# Antibody variants against a KTSC domain-containing protein

Target, a bacterial KTSC domain-containing protein (residues unprefixed): MPHVESSMMTAVCYDAALRELEITFATGRVYVYGDVPAEIYAALLAAPSKGEYFNAAIRDAFPTRRTR

Starting Fv, with heavy (H:) and light (L:) chains each numbered sequentially: VH: QVQLVQSGAEVKKPGSSVKVSCKASGYTSTSLRISWVRQAPGQGLEWIGGIVPSSGKTNYNAKFQGRVTITVDKSTTTAYMELSSLRSEDTAVYFCARSERIGYVHAMAVWGQGTTVTVSS VL: DIQMTQSPSSLSASVGDRVTITCKASQSIYFLLAWYQQKPGKAPKFLIYAADKLDSGVPDRFSGSGSGTDFTLTISSLQPEDFATYFCQQNVELPFTFGQGTKLEIK

A model of the two together, with the target as the first chain:
């Protein structure tokens, strides 16, 4: 998929106290992923392609709520 | 431009309790944590606990579990920390701090001016 | 709990000096480290997040580096307003914990 990273997130924010990962997608939609270990967040930020990492490790793997 | 204004200094006897307030002005979100951090004279910083105002969820440092209660009054945008069974080693400056969303993390970026609590035997 | 250990506990330096302060975590905190500056009688001031990212308005003479367990704060050319105590804080899990502080004094 030649544009995986272009459909991607514009912002990421991790709350270690709640173990919550907030992702703002290019669409402007915002999702919060619960029970996310800090190592998953660290790997996301270090990943060469954040979109590929998200699809492989985060999508459908954690309790999820949409906040926008 | 969030500002945190804390209640004034307190002098307490051992065995008593203290309740410190932290009023937020310019408050824009109830989903951001308010934490309490203390600093004994000449010492470092120690995280006591915090509360997320929107959910009321609290977390405490186990060192203080059973002696500390953190609450919030959303109508006045004021957080409170009550520490009971005071001892001389509880003498410290008590800070409130609000987590802000900074880049990729939540960080304690906004701090109150501190409240000196002196426990004299 | 994750223990944070700073060194040195204090140091003396002159305006214009380059100084380095270190912070060591008892287990990996990845890059989730913050640095604070505190002047006497004042609240801590947030400087650096995620080990190496400066907060808005922080002068670029400040820099942070490291990951895993070993981190440094560097001030490339000290200014008079930089004499303060510096704290690191792990931002990976509760309870949040701080290094014991490094007091930077004028020589």
């Amino acid at each position: 998929m030649p544009h995986v990273e272009s459909s991607m997130m514009t912002a990421v924010c991790y709350d270690a106290a709640l173990r919550e990962l907030e992702i703002t997608f290019a669409t402007g939609r915002v999702y919060v992923y619960g029970d996310v270990p800090a190592e998953i967040y660290a790997a996301l930020l270090a990943a060469p392609s954040k979109g590929e990492y998200f699809n492989a490790a985060i999508r459908d793997a954690f309790p999820t709520r949409r906040t926008r | 431009q969030v500002q945190l204004v804390q209640s004034g200094a307190e002098v307490k006897k051992p065995g008593s309790s203290v309740k410190v307030s932290c009023k937020a002005s310019g408050y824009t979100s109830t989903s951001l944590r308010i934490s309490w951090v203390r600093q004994a004279p000449g010492q470092g910083l120690e995280w006591i606990g915090g509360i997320v105002p929107s959910s009321g969820k609290t977390n405490y440092n186990a060192k203080f579990q059973g002696r500390v209660t953190i609450t919030v009054d959303k109508s006045t945008t004021t957080a409170y920390m009550e520490l009971s069974s005071l001892r001389s080693e509880d003498t410290a400056v008590y800070f409130c701090a609000r987590s802000e969303r900074i880049g990729y993390v939540h960080a304690m970026a906004v701090w109150g001016q501190g409240t000196t609590v002196t426990v004299s035997s | 709990d994750i223990q944070m250990t700073q060194s040195p506990s204090s140091l003396s330096a002159s305006v214009g000096d380059r100084v380095t302060i270190t912070c060591k975590a008892s287990q990996s905190i990845y890059f989730l480290l913050a640095w604070y500056q505190q002047k006497p009688g004042k609240a801590p001031k947030f400087l650096i997040y995620a080990a190496d990212k400066l907060d808005s308005g922080v002068p670029d003479r400040f820099s942070g580096s490291g990951s895993g367990t070993d981190f440094t704060l560097t001030i490339s050319s000290l200014q008079p307003e930089d004499f303060a105590t510096y704290f690191c804080q792990q931002n990976v899990e509760l309870p949040f914990t701080f290094g014991q502080g490094t007091k930077l004094e004028i020589k």

Every structure and binding effect described here is computed, not measured.

## CDR-H3 and the surrounding loops

The binder with H:R33M/H:Y104I/L:Y30R is expected to bind far less avidly than the starting design, which remains the parent. In that parent, H:R33 rests on A17, and L:Y30 covers the helix residues A38, E39 and A42. H:Y104 pairs its backbone with that of Y14, makes a backbone hydrogen bond to Y41 and touches L45. The variant has no reliable pose, and no single mutation can be blamed.

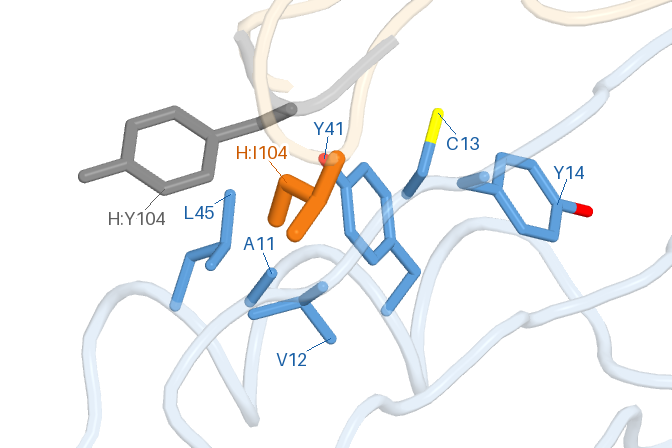
H:Y104I is overlaid on the parent's pose, with the old side chain gray, the new one orange and target residues, including Y14, Y41 and L45, blue. Only one of the repeated predictions is pictured each time, with dashes for its possible hydrogen bonds; a bond that most other predictions lack is treated as absent in the text.

H:Y104N, in CDR-H3, is predicted to be a tighter binder than the parent and is carried forward. Asparagine keeps both backbone bonds and gives up L45, but lies against Y41 and adds a hydrogen bond to it. A side chain smaller than tyrosine may fit this spot more easily.

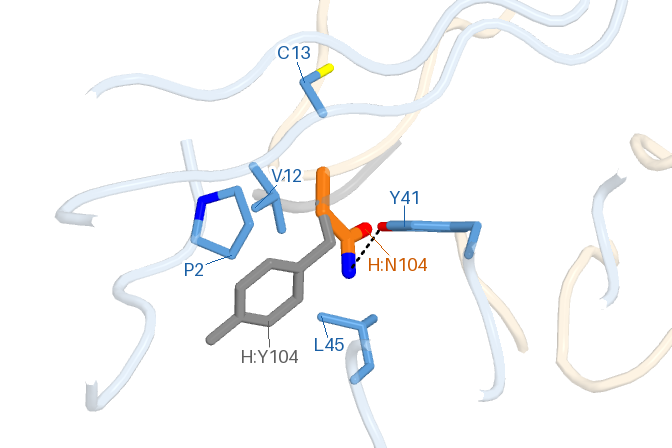
H:Y104N is shown with V12, C13, Y41 and L45.

L:V92T, in CDR-L3, is predicted to leave binding about where it is, so the parent stays. Valine only grazes A16 and A38, while the similarly shaped threonine settles against A38 to no evident benefit.

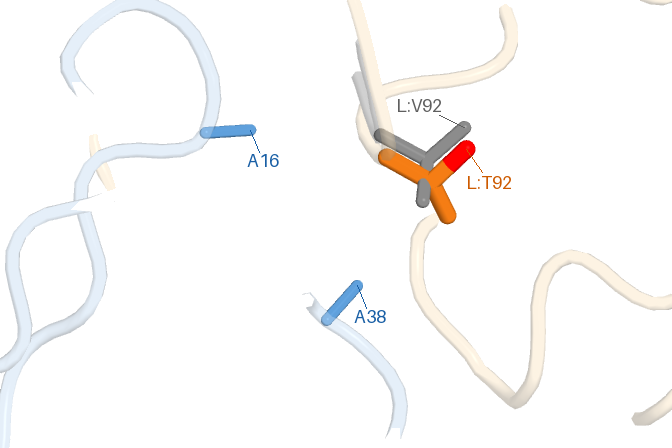
L:V92T is shown with A16 and A38.

The H:R101F variant is predicted to bind far worse. This CDR-H3 arginine lies against C13 and forms a salt bridge with E22. Phenylalanine cannot supply that charge, which may explain why no dependable pose emerges.

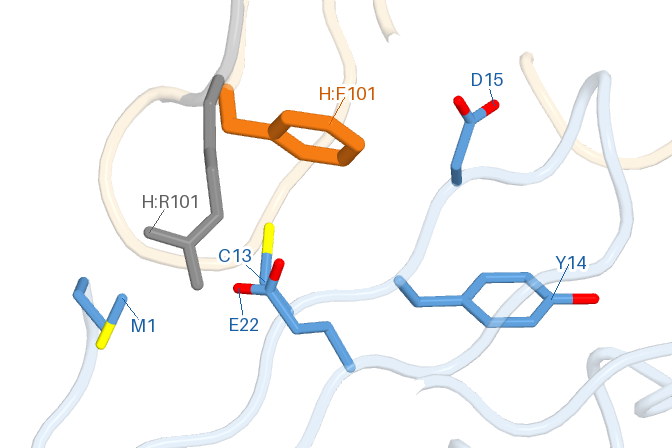
H:R101F is overlaid on the parent's pose near C13, D15 and E22.

H:V52F, in CDR-H2, is modelled as a much worse binder. Valine just brushes L18, and the variant cannot be placed with confidence. There may be too little room for an aromatic ring.

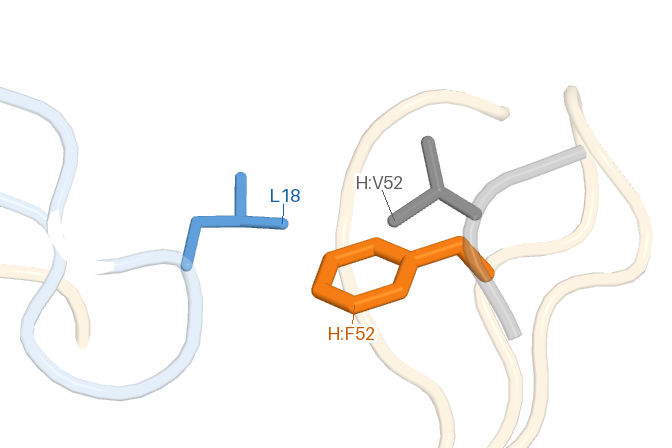
H:V52F is shown beside L18.

With H:G103R/L:F31G/L:L32Q, the Fv is expected to bind far less avidly than the parent. L:F31 normally covers Y41, A42 and L45, L:L32 skims Y14, A38 and Y41, and H:G103 grazes V12 and C13. No convincing pose remains. Lost hydrophobic cover on the helix and crowding at the strand are both plausible causes.

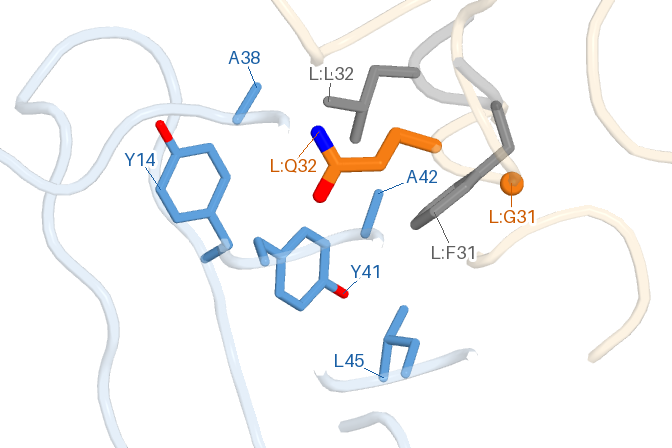
L:L32Q and L:F31G are shown with Y14, A38, Y41, A42 and L45.

## The backbone pairing at target Y14

H:N104I is computed to be tighter than the parent and replaces it. Isoleucine retains the backbone bonds to Y14 and Y41 but loses asparagine's other contacts with Y41. Elsewhere, H:R33 trades its A17 contact for a salt bridge with D15, and L:F96 meets A16. The extra hydrogen bond thus seems dispensable, and the gain may come from these adjustments or from isoleucine's preference for an extended backbone.

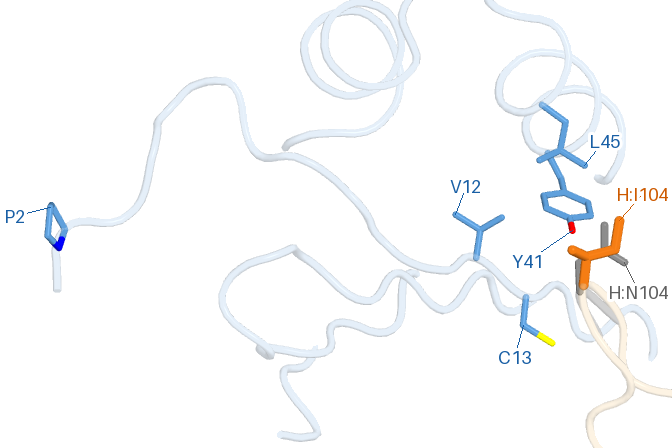
H:N104I is shown with P2, V12, Y41 and L45.

H:G103Y/H:I104L/L:Y30K is expected to impair binding severely, and it yields no trustworthy pose. It puts a ring where glycine skirts V12 and C13, alters a residue paired with Y14, and removes the aromatic cover on A38, E39 and A42. These effects cannot be separated.

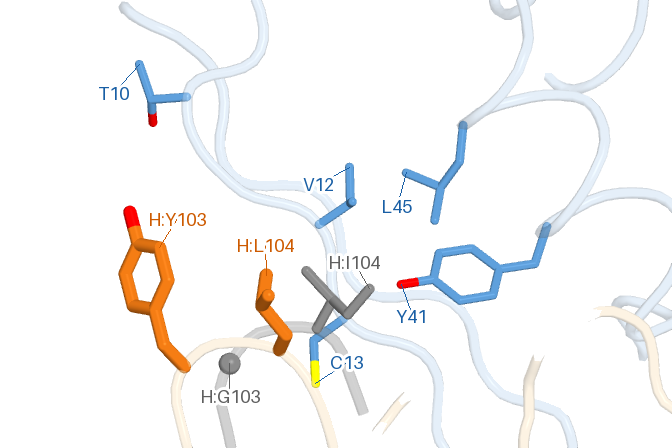
H:I104L and H:G103Y are overlaid on the parent's pose near V12, C13, Y41 and L45.

The H:H106V variant is predicted to bind better and becomes the parent. Like histidine, valine pairs with the Y14 backbone and rests on D15. The salt bridge from H:R33 to D15 disappears, as do the contacts of H:V52 with L18 and L:F96 with A16, so contacts do not explain the gain. A β-branched residue may help hold this stretch of CDR-H3 in a strand shape.

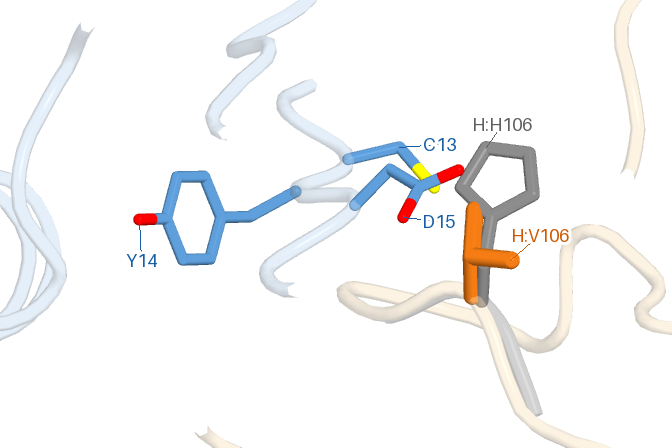
H:H106V is shown with C13, Y14 and D15.

## The target's A16–L18 loop and nearby surfaces

L:L94A, in CDR-L3, is modelled as a far worse binder. Alanine still reaches A17, but the pose shifts. H:I104 and H:V106 lose their backbone bonds to Y14, and H:V106 leaves D15. New salt bridges from H:R33 to D15 and from H:K57 to E20 do not compensate, nor does contact between H:K57 and L18. Leucine's bulk may keep the Fv aligned with the strand.

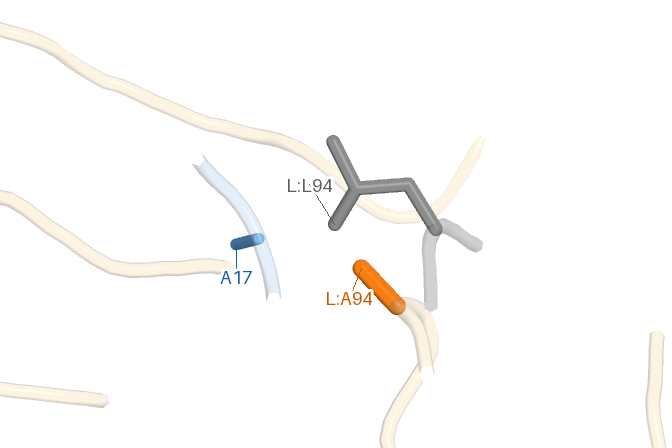
L:L94A is shown beside A17.

The binder with L:N91I, also in CDR-L3, is expected to bind much less avidly than the parent. Either residue only brushes A16, and H:V106 and L:L32 even gain contact with Y14. The contacts leave this loss unexplained.

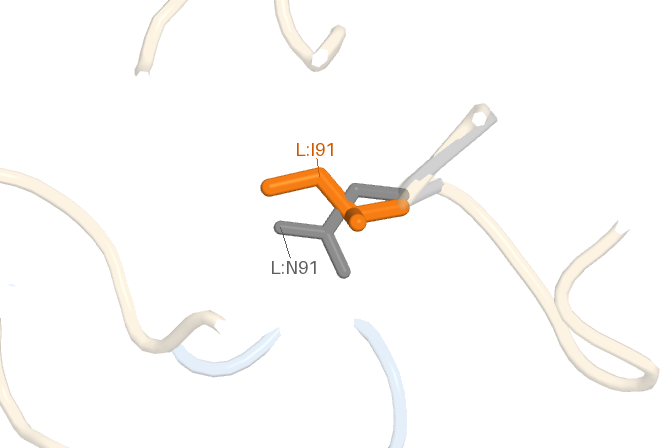
L:N91I is shown with no target residue near enough to draw.

H:R101N is computed to be far looser than the parent, and its pose is uncertain. Asparagine is short and neutral, a poor substitute for an arginine that lies along C13 and pairs with E22. Since aromatic and polar replacements both fare badly, charge and reach appear to matter here.

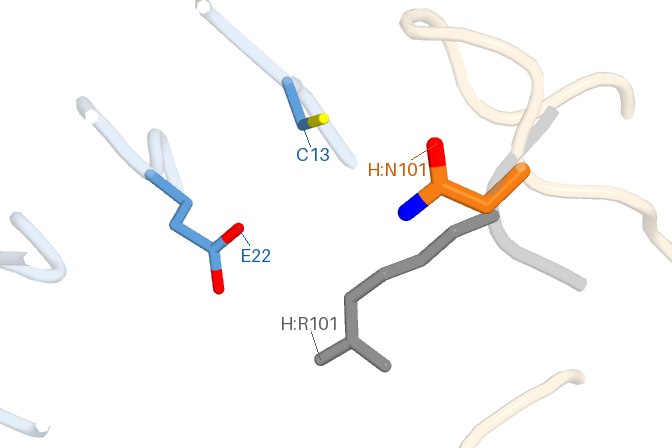
H:R101N is shown with C13 and E22.

H:V105F/L:Y30H/L:F31G is predicted to weaken binding greatly, with no reliable pose. It enlarges a CDR-H3 residue that lightly touches C13 and Y14 while changing both CDR-L1 aromatics on the helix. Both variants containing L:F31G do poorly, though neither isolates it.

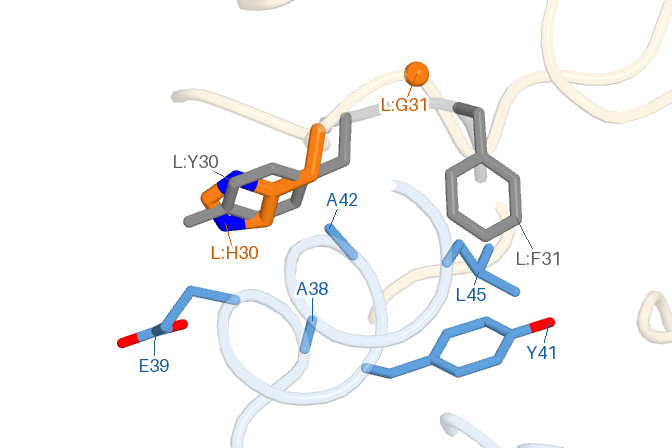
L:Y30H and L:F31G are shown with A38, E39, Y41, A42 and L45.

## CDR-H1 and CDR-H3

The H:S31G variant, in CDR-H1, is expected to bind worse. Serine's faint contact with L18 goes, while L:L32 gains contact with Y14. Such small changes explain little, although glycine may make the loop more flexible.

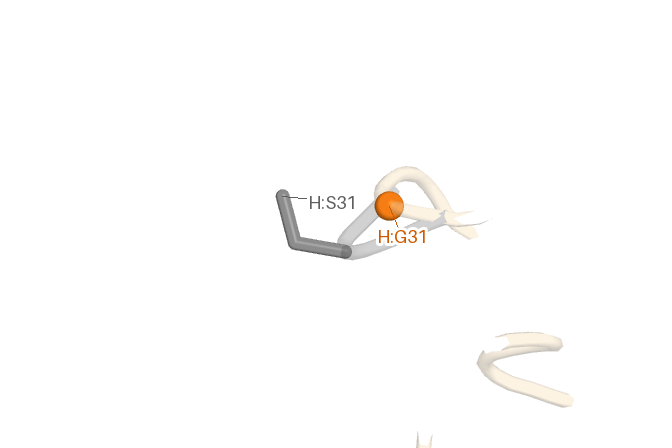
H:S31G is shown with no target residue within drawing range.

H:V106Y is modelled as a worse binder. Tyrosine keeps the Y14 backbone bond and the D15 contact and also reaches C13, while H:R33 settles on A17. Valine outranks both histidine and tyrosine here, suggesting that a compact, β-branched shape matters more than added contact.

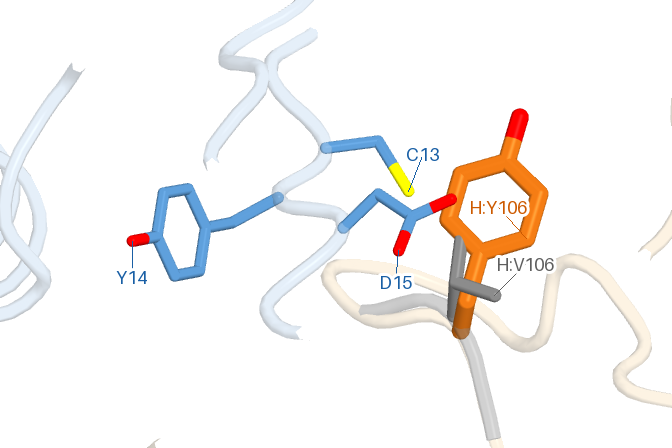
H:V106Y is shown with C13, Y14 and D15.

With H:L32H/H:I104N/L:L94S, the Fv is expected to bind far less avidly than the parent. H:H32 loses leucine's light touch on D15, and L:S94 no longer holds A17. H:N104 keeps the backbone bonds, exchanges P2 for V12 and Y41, and adds its hydrogen bond to Y41. H:R33 also gains the D15 salt bridge and A17 contact, and L:L32 meets Y41. Given the L:L94A result, losing that leucine is a reasonable but unproven cause.

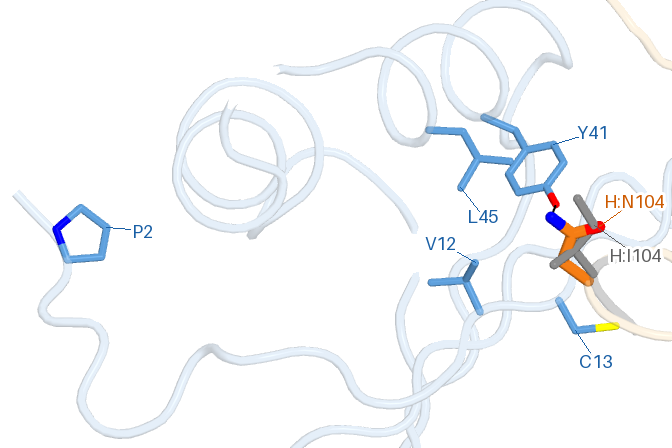
H:I104N is shown with P2, V12, C13 and Y41.

H:I104M/H:V106M/L:V92I is computed to be much looser than the parent. The backbone bonds persist, H:M104 adds contact with V12 and Y41, H:M106 adds C13, and L:I92 rests on A38. These contacts do not account for the drop. Replacing two β-branched residues with flexible methionines may make CDR-H3 costlier to order.

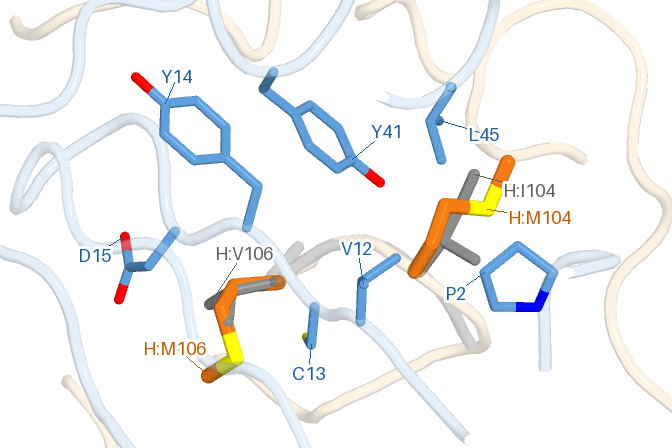
H:I104M and H:V106M are shown with V12, C13, Y14, D15 and Y41.

H:R33Y/H:S99H/H:I104N is predicted to improve binding and is carried forward. H:Y33 lies against A17 and L18, which arginine only grazes in the parent. H:H99 just reaches A17, whereas serine has no stable contact. H:N104 gives up P2, keeps the backbone bonds and regains its extra hydrogen bond to Y41. L:L32 also closes on Y41, and L:F96 on A16. An aromatic ring plausibly suits the nonpolar target loop, but the credit belongs to the combination.

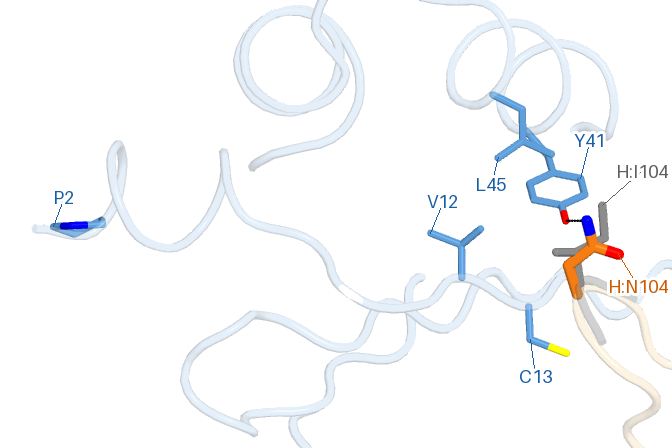
H:I104N is shown with P2, V12, Y41 and L45.

## The whole interface

The best design carries H:R33Y/H:S99H/H:Y104N/H:H106V relative to the start and is predicted to bind far better, in a confidently modelled pose.

Its sequence: VH: QVQLVQSGAEVKKPGSSVKVSCKASGYTSTSLYISWVRQAPGQGLEWIGGIVPSSGKTNYNAKFQGRVTITVDKSTTTAYMELSSLRSEDTAVYFCARHERIGNVVAMAVWGQGTTVTVSS VL: DIQMTQSPSSLSASVGDRVTITCKASQSIYFLLAWYQQKPGKAPKFLIYAADKLDSGVPDRFSGSGSGTDFTLTISSLQPEDFATYFCQQNVELPFTFGQGTKLEIK

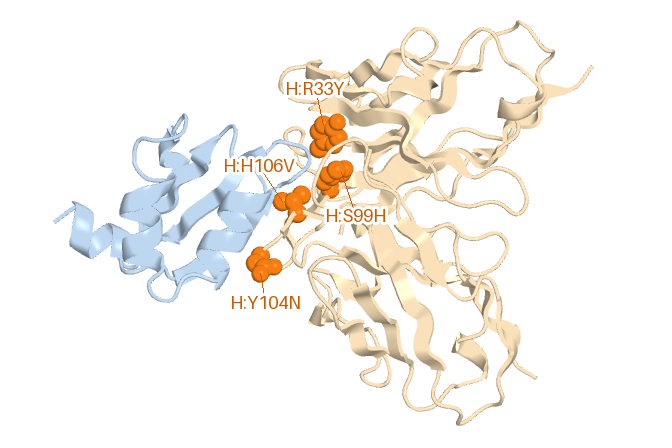
The final complex is shown with the target pale blue, the binder pale orange and side chains that differ from the start as orange spheres.

The predictions favor a CDR-H3 that pairs with the Y14 backbone through H:104 and H:106, with arginine at H:101 reaching E22. Valine is the best residue tried at H:106. At H:104, asparagine and isoleucine both outrank tyrosine: isoleucine wins the direct comparison, while asparagine appears in the best combination.

Around that core, they favor nonpolar cover. L:Y30, L:F31 and L:L32 lie on the helix from A38 to L45, and H:Y33, L:L94 and L:F96 enclose the A16–L18 loop. They argue against removing the charge at H:101, shortening L:L94, placing rings at H:52 or H:106, and introducing L:N91I or H:S31G. Enlarging H:G103 or replacing the CDR-L1 aromatics also looks risky, although that evidence comes only from combined mutations.